Substitutions in a nanobody designed against a DUF960 domain-containing protein

The target is a DUF960 domain-containing protein from Oscillospiraceae.

Target sequence: MFHDPQYMTTKFINKIPYLIQLLLFQMIDSLKIKSDVDYLQIFILSVETHDGKTFQKIVHSQEQPPKSKTYLIPYPSPVTAKVYTIDDKDHYTFLLAEEY

Starting nanobody, numbered sequentially along the chain like the target: EVQLVESGGGLVEAGGSLRLSCVASGLTSDIDVMAWFRQVPGQEREFVSHILVDFNFTYYADSVKGRFTISRDNAKNAMYLQMNELKPDDTAVYYCAAVEADEVAWLYESSYKFWGQGTQVTVSS

Predicted structure:
Amino acid sequence: MFHDPQYMTTKFINKIPYLIQLLLFQMIDSLKIKSDVDYLQIFILSVETHDGKTFQKIVHSQEQPPKSKTYLIPYPSPVTAKVYTIDDKDHYTFLLAEEY
Amino acid sequence: EVQLVESGGGLVEAGGSLRLSCVASGLTSDIDVMAWFRQVPGQEREFVSHILVDFNFTYYADSVKGRFTISRDNAKNAMYLQMNELKPDDTAVYYCAAVEADEVAWLYESSYKFWGQGTQVTVSS
């Protein structure tokens, strides 16, 4: 899964900071060599502050089989968003969950 | 269990360069983040840099930006710290650290589960 051409919606591009987009692309790219990959990948983006420093929290998960990893990235302009990455056999797409 | 072994420390003149290495062994498949910390005697360990192992995504402390480069060798389970333009203030014991990406802030010593024994870097003026 996730071997085909990559697409992104305009809303995803406009909402998600470019550096965070690149990180999400690499997280999906890392799935190409793994087993038990769901066609729907879920990214929950939220904001955390620790000791006056701002972080982008990213919870990367899938439902079947259930898997979840949490990343807390130092970043000055984090966003709150829910992102799906969906494999449609001949391409895969990054979109905001509200678009689904 | 994960074991981390640092190497490459030594004595260097100000303005010089060193390359530190950290080799991970044992049950390393779940390690998501590796980092360098440093410690001057009598002080707390200070964050230097981290790398997300699978993504080559890096972050640096302000004090070392533009002078230090963290990198990873995918085949060797190794992490490196290229230290250029060294200053006497960079003198410290440098520690390699590692952790799984489960709900941790990677700037803090308390977030890391596995640690090396350290390698001394001494920068003379």

All structures and binding effects described here are predicted by computation, and none is measured.

The first candidate, A105L in CDR3, is expected to enhance affinity. Alanine contacts only target F55, whereas the longer leucine also reaches target H50 and L72, probably burying more nonpolar surface. Binder E103 also gains a backbone hydrogen bond with target T70. This design becomes the incumbent.

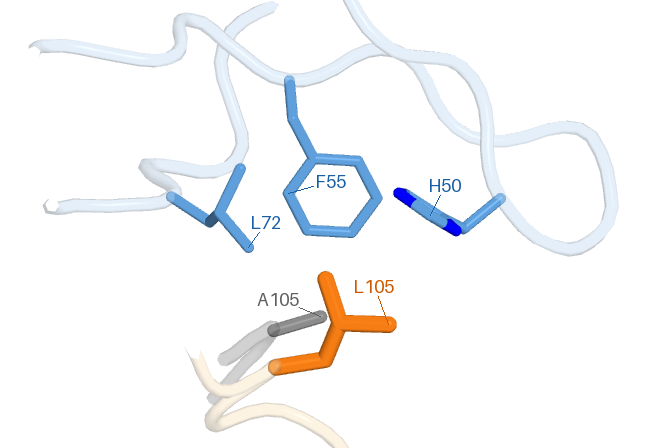
A105L beside target H50, F55 and L72, with the old side chain gray, the new one orange and target residues blue. Here and below, any dashes link polar atoms that lie close in one sampled model; some don't hold up in repeat predictions, and the text doesn't count them.

F55I/L107Y is also expected to enhance affinity, and both substitutions are carried forward. In CDR2, isoleucine retains contact with target Q26, M27 and Y71 but gives up L23 and a backbone hydrogen bond to Q26. In CDR3, tyrosine leaves target P74, still lies against K53 and F55, and adds a hydrogen bond to D51 that the leucine side chain cannot make. Binder D54 also forms a salt bridge with target K69. The new polar contacts may explain the gain, though neither substitution is tested alone.

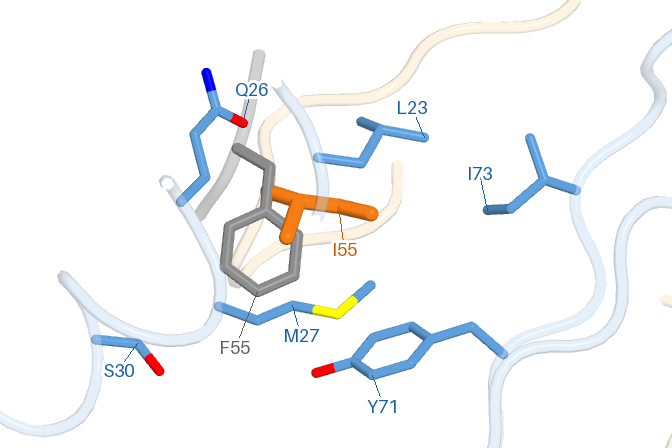
F55I with target L23, Q26, M27, S30, Y71 and I73.

D32G/E103H/L105Y/Y107K is expected to reduce affinity sharply. No reliable bound arrangement emerges, so only the former contacts can be assessed. The candidate removes the acids that pair with target K69 (D32 in CDR1) and K57 (E103), enlarges the residue against target H50, and replaces the tyrosine bonded to target D51. Any of these could contribute.

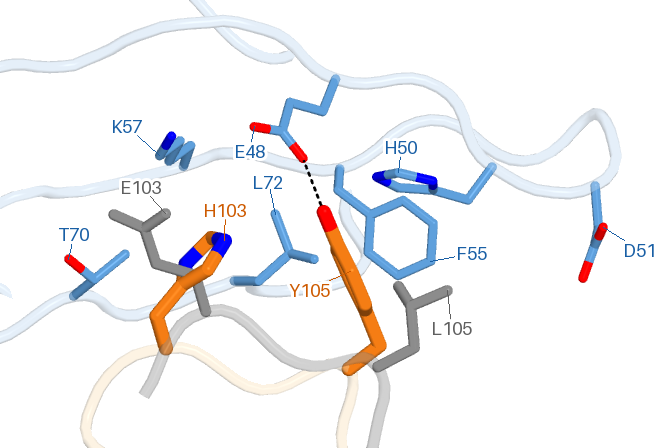
L105Y and E103H with target E48, H50, D51, F55, K57, T70 and L72.

With D54F/V104D, predicted affinity is essentially unchanged, and the incumbent stays. Position 54 in CDR2 trades its salt bridge with target K69 for contact with S30, while position 104 only grazes target L72 as either residue. That salt bridge appears dispensable here, perhaps because new packing, including binder A101 against target Y71, offsets it.

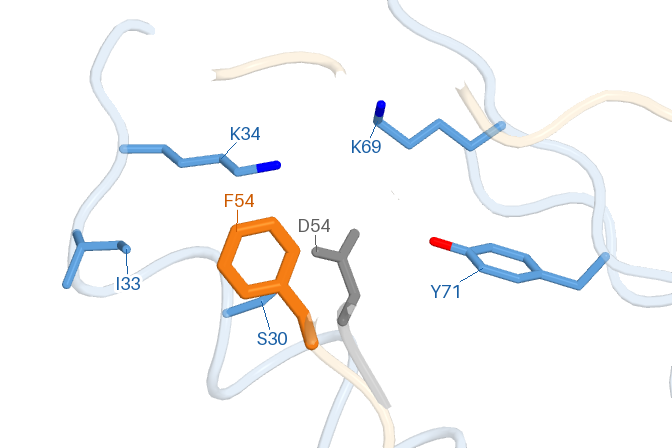
D54F with target S30, I33, K34, K69 and Y71.

A large loss of affinity is expected from I55L/L105F, which yields no dependable model of the complex. The incumbent's I55 rests on target Q26, M27 and Y71, and its L105 on H50. Both replacements are hydrophobic, suggesting a problem of shape, from either the shifted branch at 55 or the rigid ring at 105.

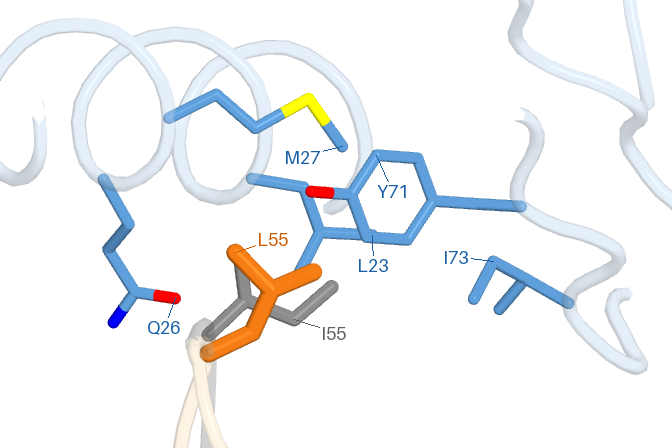
I55L with target L23, Q26, M27, Y71 and I73.

D102S/V104P, in CDR3, is expected to reduce affinity. Serine, like aspartate, scarcely reaches target T70, although proline improves contact with target L72. Nearby, binder E103 loses its salt bridge with K57 and its packing against T70, and binder Y107 loses its hydrogen bond to D51. Proline's constrained backbone may displace these neighbors.

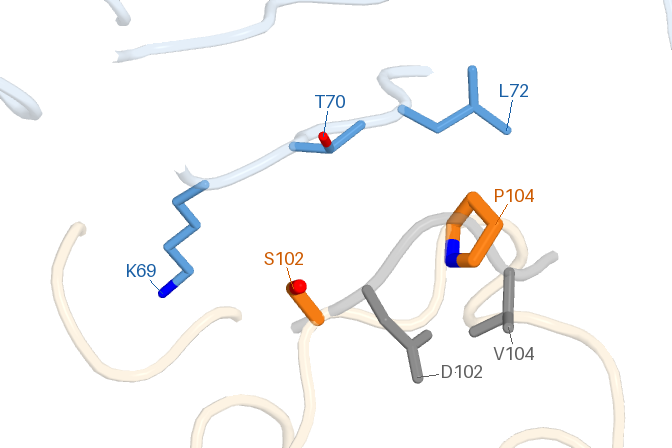
D102S and V104P with target K69, T70 and L72.

For L105F/Y107R, the expected reduction in affinity is large, and the binder cannot be placed with confidence. Arginine could in principle pair with target D51, but it lacks the aromatic ring that lies against target K53 and F55. Its effect cannot be separated from that of phenylalanine replacing the leucine at target H50.

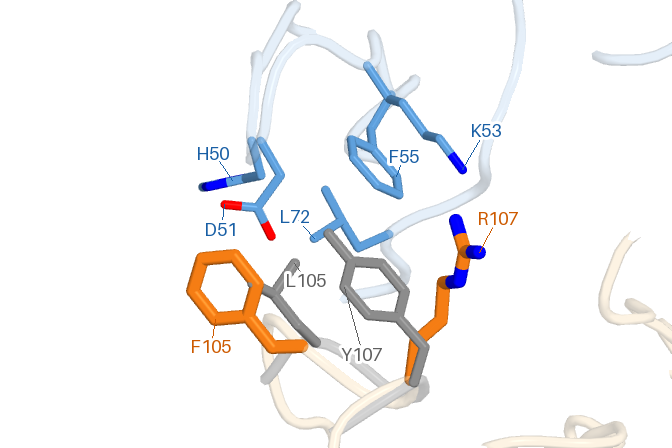
Y107R and L105F with target H50, D51, K53, F55 and L72.

Y59F/L105F is likewise expected to weaken binding greatly. Position 59 in CDR2 keeps its contact with target P74, and F105 touches target L72 as well as H50. However, binder F57 leaves P74 and binder Y107 loses its bond to D51. L105F is common to three strongly disfavored candidates, suggesting that the ring fits poorly, although it never appears alone.

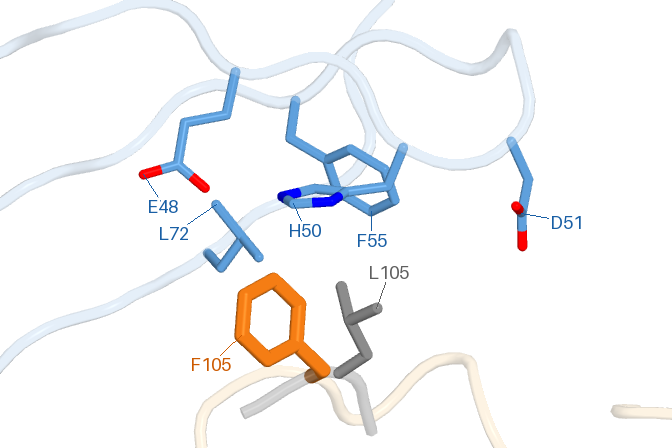
L105F with target E48, H50, D51, F55 and L72.

D54A/Y107H is expected to reduce affinity substantially. Alanine forfeits the salt bridge with target K69. Histidine keeps only target F55, losing the packing against D51 and K53 and the hydrogen bond to D51. Since an earlier candidate tolerates the loss of D54, the shorter ring at 107 is the likelier cause.

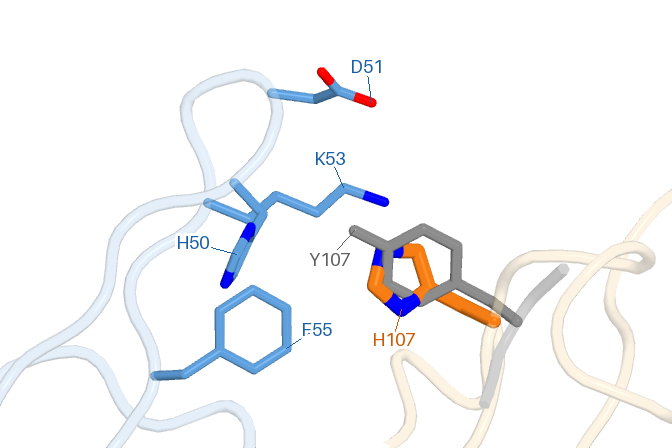
Y107H with target H50, D51, K53 and F55.

Predicted affinity also falls steeply with V104F/Y107S, for which no credible binding mode is found. Phenylalanine adds bulk where valine only brushes target L72. Serine retains a hydroxyl but is probably too short to reproduce tyrosine's contacts with target D51, K53 and F55.

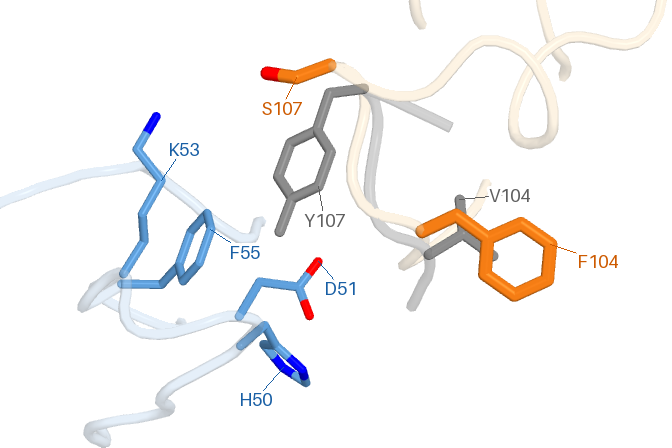
Y107S and V104F with target H50, D51, K53 and F55.

D102T/W106P, in CDR3, is expected to enhance affinity greatly and becomes the incumbent. Where aspartate hardly meets target T70, threonine packs against K69 and Y71, hydrogen bonds to the T70 backbone, and pairs its own backbone with that of L72. Proline contacts target F55 in place of tryptophan's L72, which binder L105 now reaches. The loop seems to settle more closely along this target strand, outweighing the loss of binder Y107's hydrogen bond to D51 and its contact with F55. Either substitution may enable that fit.

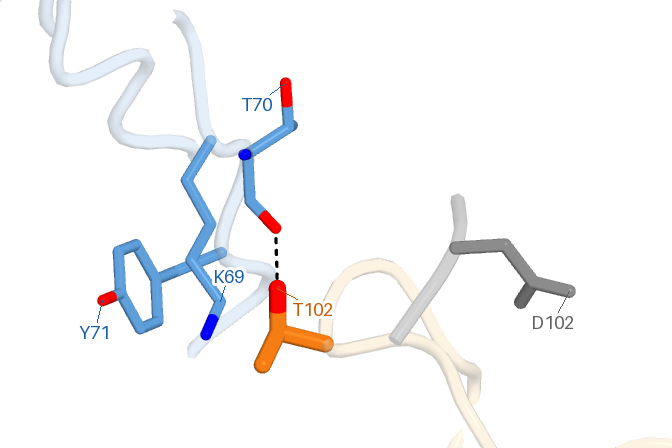
D102T with target K69, T70 and Y71, with the old binder superimposed on the new pose.

E109A is expected to leave affinity about the same and is not retained. Neither residue at this CDR3 position makes steady contact with the target, and binder Y107 regains target F55 without evident benefit.

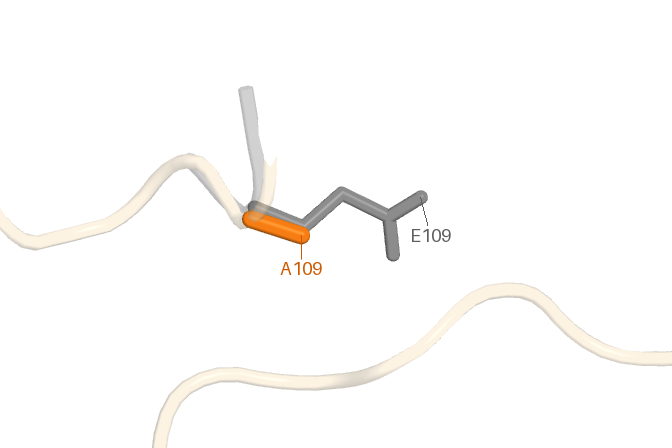
E109A, with no target residue close enough to be drawn.

T102V is expected to reduce affinity. Valine has nearly the shape of threonine and keeps the packing against target K69 and Y71, but the hydrogen bonds to T70 and L72 both disappear, as does binder L105's contact with L72. This single substitution suggests that the hydroxyl helps hold the loop against the target backbone.

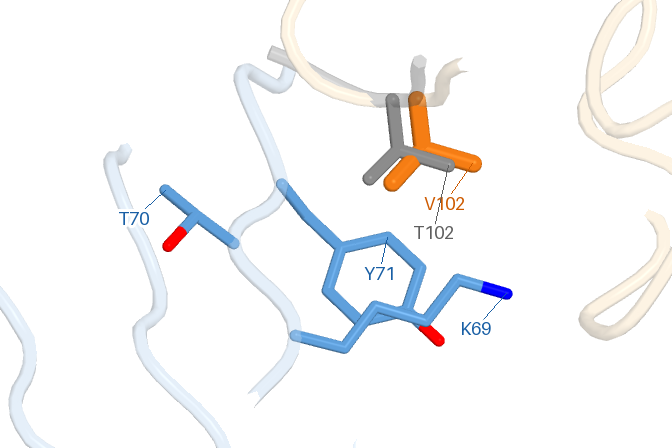
T102V with target K69, T70 and Y71.

T102I carries a large expected cost in affinity. It keeps the same packing and loses the same bonds as valine. In addition, binder E103 loses its backbone bond with target T70 and binder F57 leaves P74, although Y107 recovers its D51 bond and F55 contact. The extra carbon may push the loop further from the strand.

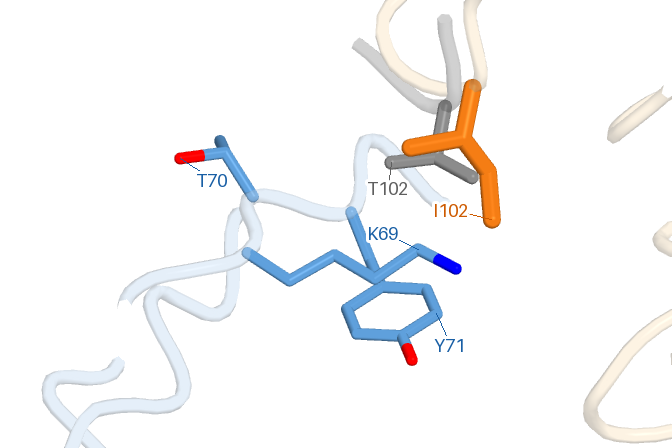
T102I with target K69, T70 and Y71.

Lower affinity is expected for D32E/L105P. Glutamate preserves the salt bridge with target K69, and proline still contacts target H50, F55 and L72, so the immediate partners do not explain the result. The cause may be indirect, since binder E103 loses its backbone bond with T70 and binder F57 loses contact with P74.

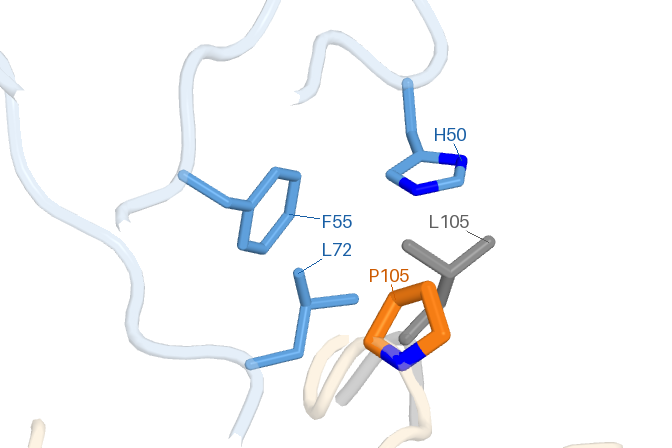
L105P with target H50, F55 and L72.

L52I/E103R/L105V/Y108R is expected to enhance affinity and replaces the incumbent. In CDR2, I52 packs against target Y71, which leucine only skims. In CDR3, E103 pairs with target K57 but lies near the like-charged E48. Arginine reverses this, pairing with E48 near the like-charged K57, while keeping the backbone bond to T70. R108 converts a hydrogen bond with target D51 into a salt bridge. The smaller V105 retains only target H50, while binder Y107 gains hydrogen bonds to D51 and the H50 backbone. Better pairing with the two target acids is a plausible explanation, but no substitution is isolated.

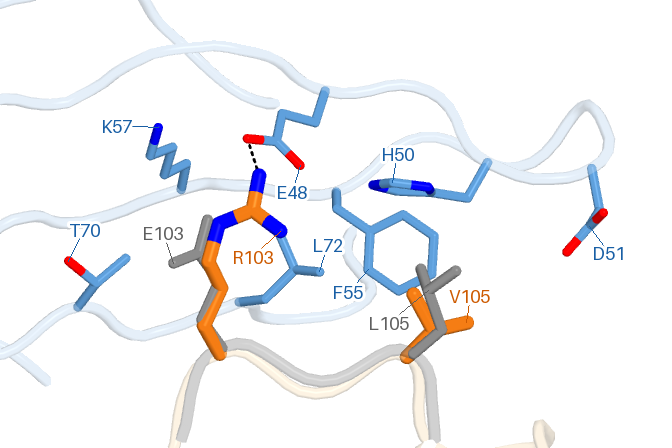
E103R and L105V with target E48, H50, D51, F55, K57, T70 and L72.

This candidate is the best overall, with a confidently modelled interface and a much higher expected affinity than the starting nanobody. Its net substitutions are L52I/F55I/D102T/E103R/A105V/W106P/L107Y/Y108R.

Final sequence: EVQLVESGGGLVEAGGSLRLSCVASGLTSDIDVMAWFRQVPGQEREFVSHIIVDINFTYYADSVKGRFTISRDNAKNAMYLQMNELKPDDTAVYYCAAVEATRVVPYRESSYKFWGQGTQVTVSS

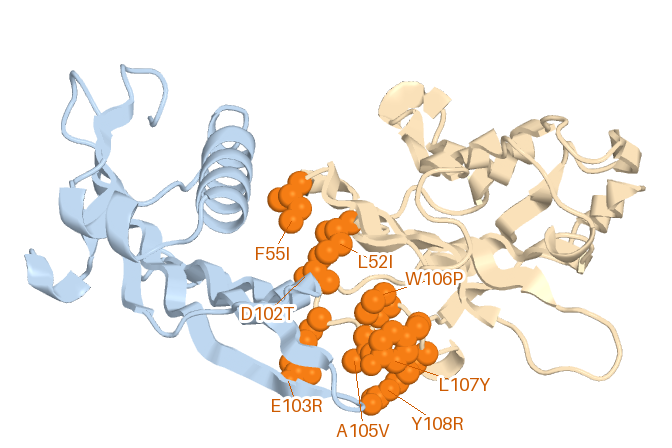
The final complex, with the target pale blue, the binder pale orange and side chains that differ from the start shown as orange spheres.

The predictions favor a CDR3 that hydrogen bonds to the target backbone at T70 and L72, with threonine at binder position 102 as the best-supported single choice. They also favor a moderate aliphatic residue at 105 against target H50 and tyrosine at 107 across D51, K53 and F55. Proline at 106 and arginines at 103 and 108, facing target E48 and D51, belong to favored combinations. Hydrophobic or aromatic CDR2 residues at 52, 55, 57 and 59 cover target L23, Q26, M27, Y71, I73 and P74, while binder D32 and D54 supply acids for target K69. The predictions disfavor purely nonpolar replacements at 102 and, less certainly because other substitutions accompany them, aromatic residues at 105, proline at 104 or 105, and loss of tyrosine at 107.